The target is a DUF982 domain-containing protein from a Mesorhizobium species.

Target sequence: MSELILPTPMRIKPHGSDTIRDVATLRDASEILIDWRQAKRGPFYQAAREKVEAALETQRGAAEAQEAFAALCSHAGVLVR

Starting nanobody, numbered sequentially: QVQLQESGGGLVQAGGSLRLSCAASGRTSSIYLMGWFRQAPGTEREFVAAIFWSDLRTYYADSVKGRFTISIDKAKNTVYLQMNSLKPEDTAVYYCAAFKRLYGFGLERYWGQGTQVTVSS

The two are predicted to dock like this:
């Protein structure tokens, strides 16, 4: 279960939302990816999805998965500082 | 602080091939991903292919899978896009992009000037 917790909690503000979402676990990230807009599923999305799914499956690589997810969020302009 | 120079574009008939190059110079030490995007007139710039620097994994848009191959020469800080079985729909300006990691989770994006690829039927 500790492998589900991200090394560094992060926050996002999805486009069109007036609320900030905390992302503290791989499941939080996975839920966000499930709802990711289809037209916005480029290389950052593909890498994030692969690494988050692999980390949930293997219970390893949470830091690498977070790095890919954070890069996606930064590229999309939804990462809250 | 990263300069990108594309080359290799041109005019080619459908079914033909081209190879694009993108040389990165300047402060390249924290490059996270390099890749190719393209833009046809009246459309938004769209993803084509990308390669991640740490693990060399590659990703492709569905429309080019099996036809295009991205590769890298790390010693030259250069990425290549081999484009085979070209179709008129591939006609666009192709832009090289580099993304650098910043402290925290930030990214800094750099674009080249673009190179025209025209595929005639």
């Amino acid at each position: 279960m500790s492998e589900l917790i991200l090394p560094t909690p992060m926050r996002i503000k999805p486009h069109g939302s007036d609320t900030i979402r905390d992302v503290a676990t791989l499941r939080d990230a996975s839920e966000i990816l499930i709802d990711w807009r289809q037209a916005k599923r480029g290389p950052f999305y593909q890498a994030a999805r692969e690494k988050v799914e692999a980390a949930l499956e293997t219970q390893r690589g949470a830091a690498e998965a977070q790095e890919a997810f954070a890069a996606l969020c930064s590229h999309a302009g939804v990462l809250v500082r | 602080q990263v300069q990108l120079q594309e080359s290799g574009g041109g005019l080619v008939q459908a079914g033909g091939s081209l190879r694009l190059s993108c040389a990165a110079s300047g402060r390249t030490s924290s490059i996270y991903l390099m890749g190719w995007f393209r833009q046809a007139p009246g459309t938004e710039r769209e993803f084509v292919a990308a390669i991640f620097w740490s693990d060399l994994r590659t990703y492709y848009a569905d429309s080019v899978k099996g036809r295009f191959t991205i590769s890298i020469d790390k010693a030259k800080n250069t990425v290549y896009l081999q484009m085979n079985s070209l179709k008129p729909e591939d006609t666009a300006v192709y832009y090289c992009a580099a993304f650098k990691r910043l402290y925290g989770f930030g990214l800094e994006r750099y674009w080249g000037q673009g190179t025209q690829v025209t595929v005639s039927s």

All structures and outcomes here come from computation, and none from experiment.

The first mutant is Asp55→Tyr + Arg109→Ile, with the starting nanobody as the baseline. Asp55 in CDR2 forms a salt bridge with target Lys51, and Arg109 in CDR3 grazes target His75. If the pair is introduced, predicted binding is impaired, and the baseline is kept. The mutant has no reliable pose, so its contacts are unknown. Losing the salt bridge is a plausible cause, though either substitution could be responsible.

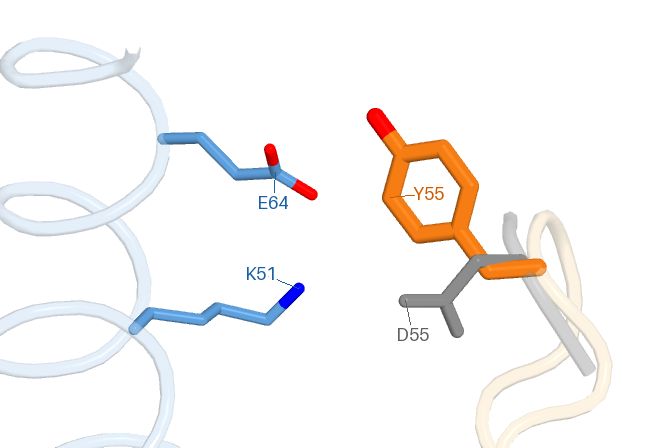
Asp55→Tyr overlaid on the baseline pose near target Lys51 and Glu64, with the old side chain gray, the new one orange and target residues blue. The close-ups each come from a single predicted structure, whose polar contacts are dashed; the text goes by what most predictions agree on, which may be fewer bonds.

Phe99→Ile changes a CDR3 ring that rests against target Phe44 and His75. After this substitution, the predicted affinity is lower, and the baseline stays. The complex cannot be modelled with confidence, but a smaller, branched side chain probably covers those two target rings less well.

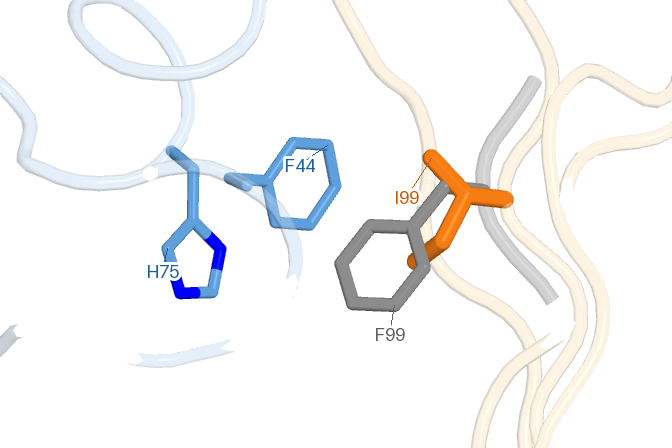
Phe99→Ile beside target Phe44 and His75.

Ala50→Ile + Phe105→Val alters two loops. Ala50 in CDR2 touches target Pro43, while Phe105 in CDR3 lies on target Thr8, Gln66 and Ala70. Of the baseline and this mutant, the better predicted binder is the baseline. The mutant's placement is uncertain. Isoleucine may crowd a tight spot, valine may underfill a broad one, or both.

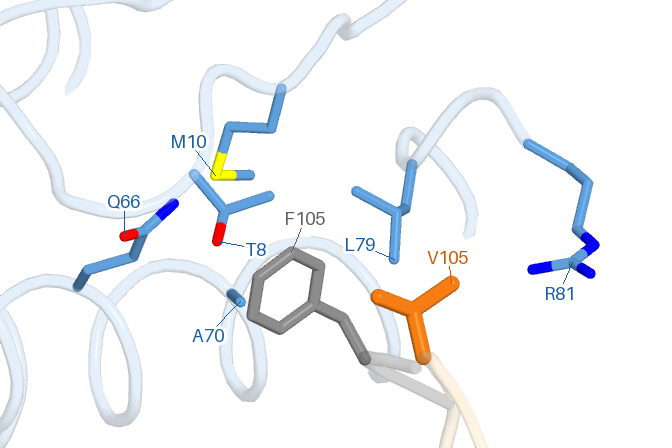
Phe105→Val overlaid on the baseline pose, with target residues including Thr8, Gln66 and Ala70.

Tyr32→Asp + Phe105→Lys exchanges two rings for charges. Tyr32 in CDR1 contacts target Phe44 and Ala71, and Phe105 covers the patch around target Ala70. This mutant is predicted to perform worse than the baseline and is set aside. No dependable pose emerges. Burying a charge against uncharged surface usually costs energy, which could apply at either site.

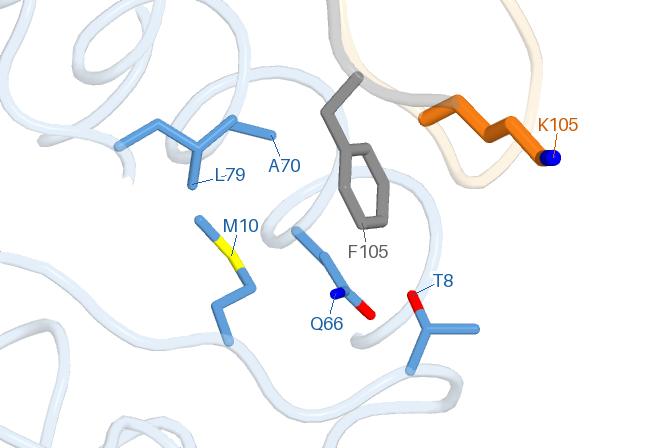
Phe105→Lys among target Thr8, Met10, Gln66, Ala70 and Leu79.

Tyr59→Asp replaces a CDR2 residue that lies along target Pro43, Gln46, Ala47 and Glu50 and hydrogen bonds to that glutamate. With aspartate introduced, binding is expected to suffer, so tyrosine stays. The new contacts cannot be read reliably. Aspartate likely gives up the ring's packing while bringing a negative charge toward target Glu50.

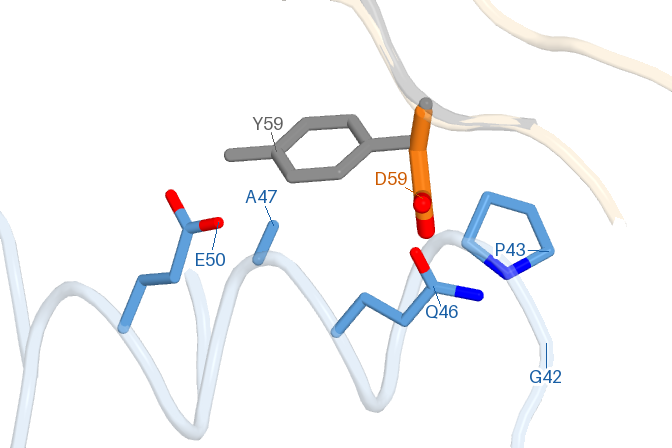
Tyr59→Asp overlaid on the baseline pose, with target Gly42, Pro43, Gln46, Ala47 and Glu50.

Tyr32→Leu + Phe99→Met changes two binder residues that share target Phe44, the first also touching target Ala71 and the second target His75. After these substitutions, the computed affinity is lower, and neither is kept. The binding geometry is unresolved. Both replacements are hydrophobic, which suggests that ring shape or size matters at one or both positions.

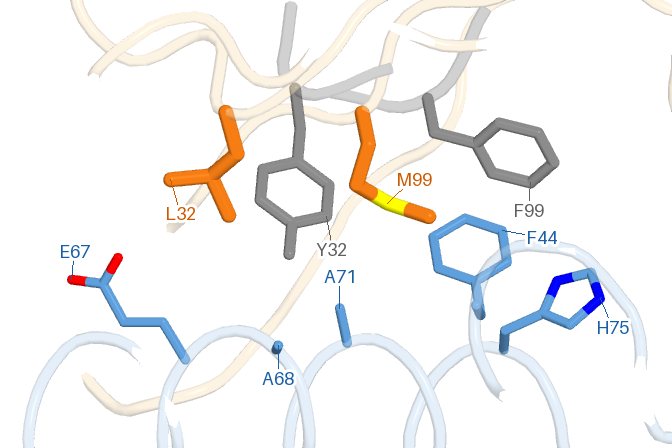
Tyr32→Leu + Phe99→Met with target Phe44, Glu67, Ala68, Ala71 and His75.

Asp55→Leu + Leu107→Gln involves the salt bridge to target Lys51 and a CDR3 leucine. Leu107 nestles against target Phe44, Ala71, Ser74 and His75, and its backbone hydrogen bonds to that serine. Between mutant and baseline, the predictions favor the baseline. The mutant yields no trustworthy complex. The missing charge pair could explain this, as could a polar amide in a largely nonpolar site.

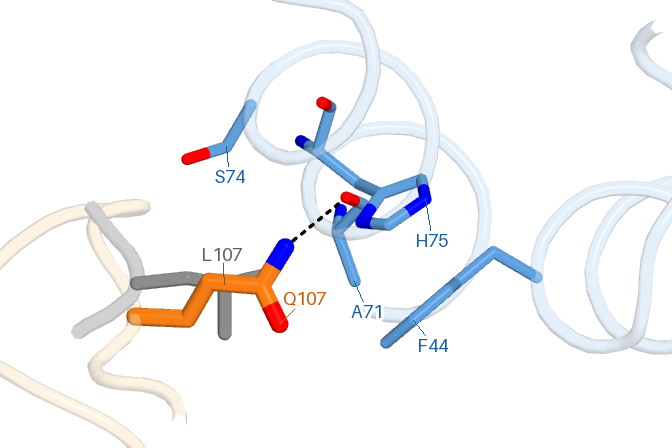
Leu107→Gln with target Phe44, Ala71, Ser74 and His75.

Phe105→Asn changes only the ring that covers target Thr8, Gln66 and Ala70. Against the target, this mutant is modelled to perform worse than the baseline, which stands. Although the pose is uncertain, the single substitution shows that this position matters to the prediction. A small polar side chain probably cannot replace the ring's broad nonpolar face.

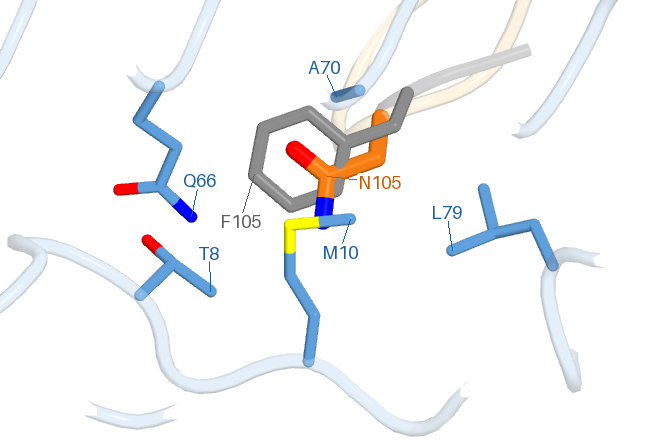
Phe105→Asn with target Thr8, Met10, Gln66, Ala70 and Leu79.

Tyr59→Trp + Leu107→Phe enlarges two side chains. Tyr59 spans the target surface from Pro43 to Glu50, and Leu107 meets target Phe44, Ala71, Ser74 and His75. If both are introduced, the predicted result is weaker binding, so the baseline is unchanged. No convincing pose is found. One of the sites may lack room, and tryptophan also lacks the hydroxyl that can bond to target Glu50.

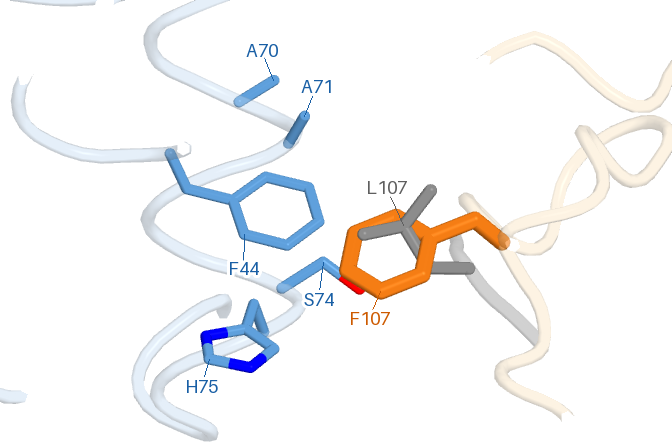
Leu107→Phe overlaid on the baseline pose, with target Phe44, Ala70, Ala71, Ser74 and His75.

Phe105→Ile puts an aliphatic side chain where the ring meets target Thr8, Gln66 and Ala70. After the change, the expected affinity is lower, and phenylalanine stays. The mutant cannot be placed with confidence. Taken with the asparagine result, this suggests that the patch needs the ring's size or flatness, and that hydrophobicity alone is not enough.

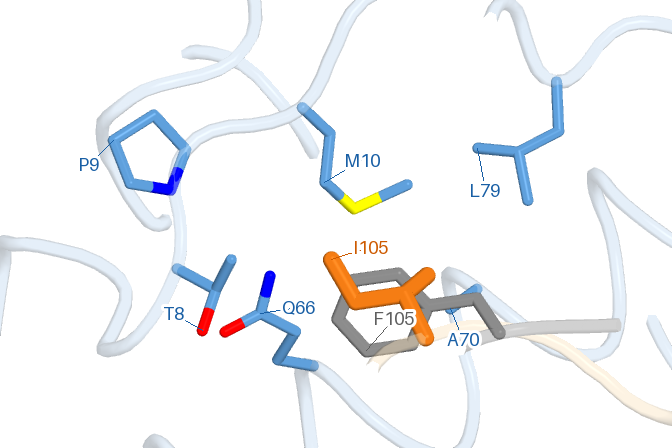
Phe105→Ile with target Thr8, Pro9, Met10, Gln66, Ala70 and Leu79.

Phe52→Val + Gly106→Gln shrinks one residue and enlarges another. Phe52 in CDR2 presses on target Ala47, and Gly106 in CDR3 just brushes target Ser74. Of the two designs, the mutant is by far the better predicted binder, and it becomes the baseline. Val52 only skims target Ala47, and Gln106 makes faint contact with target Ser74, Leu79 and Arg81. Binder Arg57 takes over packing against target Glu50 from binder Tyr59, which keeps its hydrogen bond. Less bulk may let CDR2 settle, or replacing glycine may steady CDR3, but these small contact changes do not explain so large a gain.

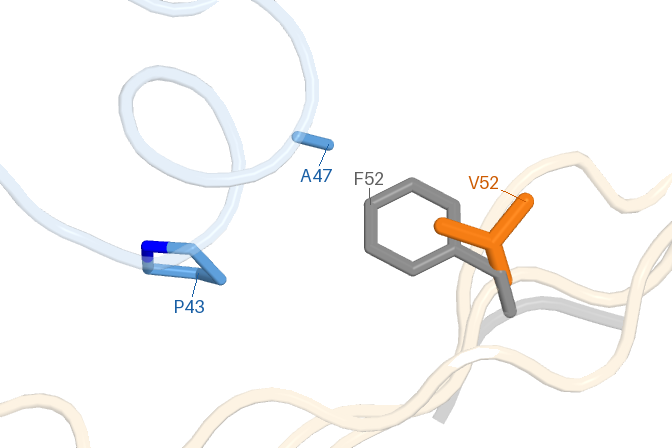
Phe52→Val beside target Pro43 and Ala47.

Tyr59→Phe + Gln106→Gly removes a hydroxyl and restores the glycine. Tyr59 now contacts target Pro43, Gln46 and Ala47 and hydrogen bonds to target Glu50, while Gln106 grazes target Ser74, Leu79 and Arg81. The mutant is predicted to perform worse than the baseline and is dropped. Phe59 rests on target Gln46, Ala47 and Glu50 without the hydrogen bond, and Gly106 only brushes target Ser74. The lost bond or a looser CDR3 may be the cause.

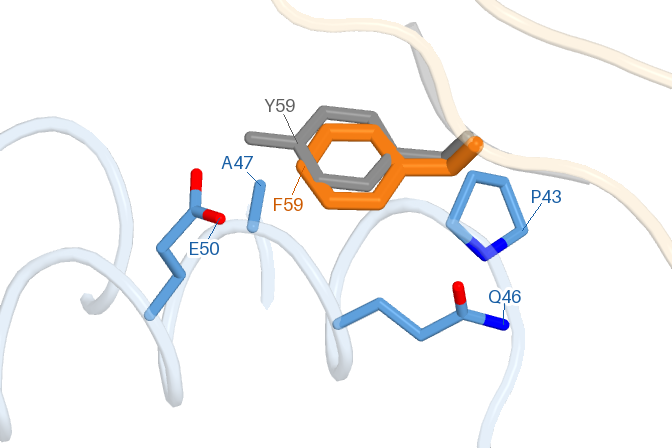
Tyr59→Phe with target Pro43, Gln46, Ala47 and Glu50.

Phe105→Gly + Leu107→Ser trims two CDR3 residues. Phe105 covers target Thr8, Gln66 and Ala70, and Leu107 lies against target Phe44, Ala71 and Ser74. If these substitutions are made, predicted binding is severely impaired, so the baseline holds. The mutant has no credible pose, probably because much of the loop's hydrophobic contact surface is gone.

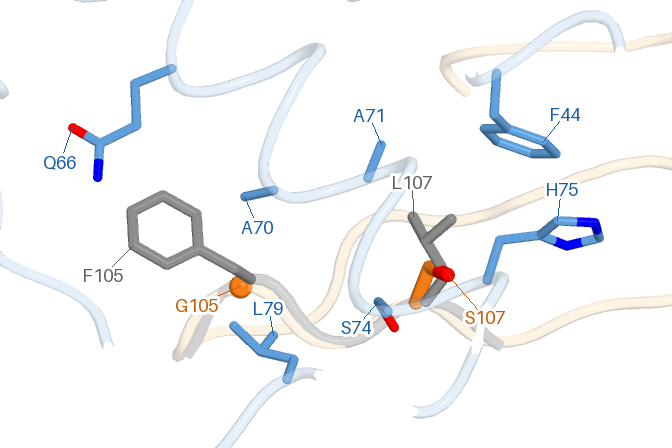
Phe105→Gly + Leu107→Ser overlaid on the baseline pose, with target residues including Phe44, Gln66, Ala70, Ala71 and Ser74.

Tyr32→Asn + Phe99→Val returns to the rings around target Phe44. In this baseline, Tyr32 also touches target Glu67 and Ala71, and Phe99 touches target His75. After the pair, the modelled affinity is far lower, and both rings are retained. The new contacts are uncertain. As with the other mutants at these positions, smaller nonaromatic side chains may leave target Phe44 poorly covered.

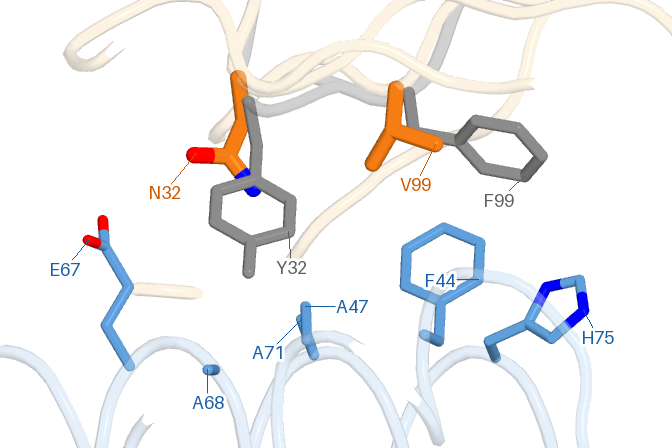
Tyr32→Asn + Phe99→Val overlaid on the baseline pose, with target residues including Phe44, Glu67, Ala71 and His75.

Arg109→Asp reverses the charge of a CDR3 residue that has no consistent target contact in the baseline. Of the two designs, the better predicted binder is the mutant, which becomes the baseline. Asp109 makes no lasting contact either, and binder Tyr59 loses its packing against target Pro43. The contacts do not explain the gain, which might reflect loop conformation or longer-range electrostatics.

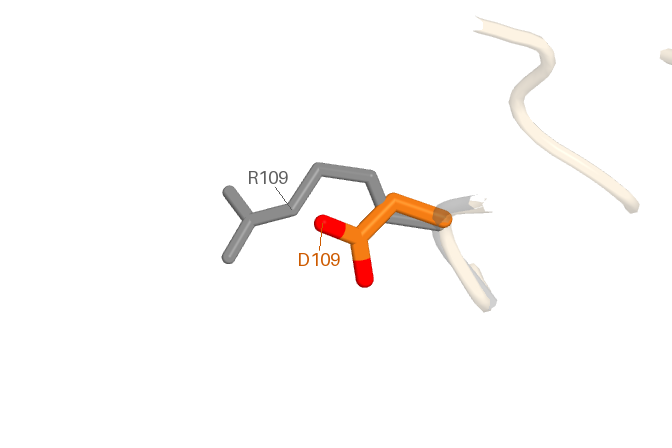
Arg109→Asp, with no target residue near enough to be drawn.

Val52→Leu + Tyr103→Pro changes two lightly engaged residues. Val52 skims target Ala47, and Tyr103 in CDR3 just reaches target Arg81. Against the target, this mutant is predicted to perform better than the baseline, and both substitutions are kept. Leu52 sits against target Ala47, while Pro103 has no persistent target contact. Leucine may fill the space better than valine without the bulk of phenylalanine, and proline may stiffen the loop, but their contributions cannot be separated.

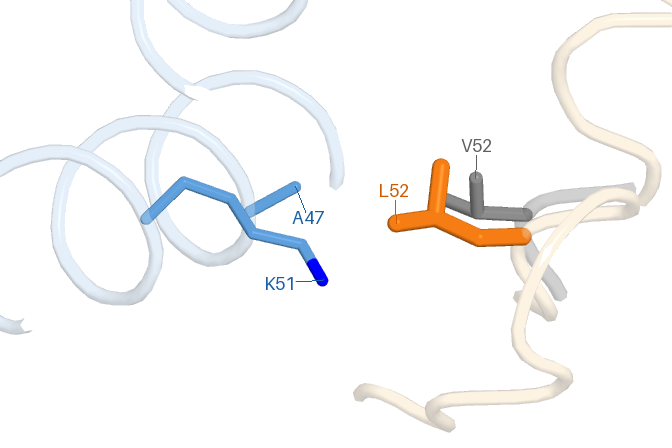
Val52→Leu beside target Ala47 and Lys51.

The best design overall carries Phe52→Leu + Tyr103→Pro + Gly106→Gln + Arg109→Asp. It is predicted to bind far better than the starting nanobody, and its interface is modelled with confidence.

Final sequence: QVQLQESGGGLVQAGGSLRLSCAASGRTSSIYLMGWFRQAPGTEREFVAAILWSDLRTYYADSVKGRFTISIDKAKNTVYLQMNSLKPEDTAVYYCAAFKRLPGFQLEDYWGQGTQVTVSS

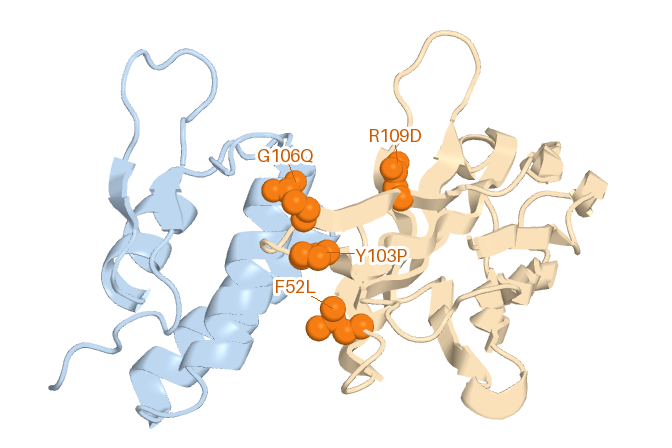
The whole final complex, with the target pale blue, the binder pale orange and the side chains that differ from the start as orange spheres.

For this target, the predictions favor a binder that surrounds target Phe44 with aromatic and nonpolar side chains: Tyr32, Leu33, Phe99 and Leu107. They also favor binder Phe105 over target Thr8, Gln66 and Ala70, and binder Tyr59 along target Gln46 and Ala47 with a hydrogen bond to target Glu50. Single substitutions support the rings at positions 59, 99 and 105, whereas the evidence for Tyr32 and Leu107 comes only from pairs. Binder Asp55, Arg57 and Arg101 supply opposite charges for target Lys51, Glu50 and Glu67, respectively, although Asp55 also lies near the like charge of target Glu64 and neither arginine is tested.

The predicted gains come from binder positions with little target contact: leucine at 52, proline at 103, glutamine at 106 and aspartate at 109, of which only the last is tested alone. The predictions argue against replacing the main contact rings with smaller, polar or charged side chains. Less certainly, they also disfavor making position 107 polar, removing the charge at 55, or adding bulk at 50, 59 or 107.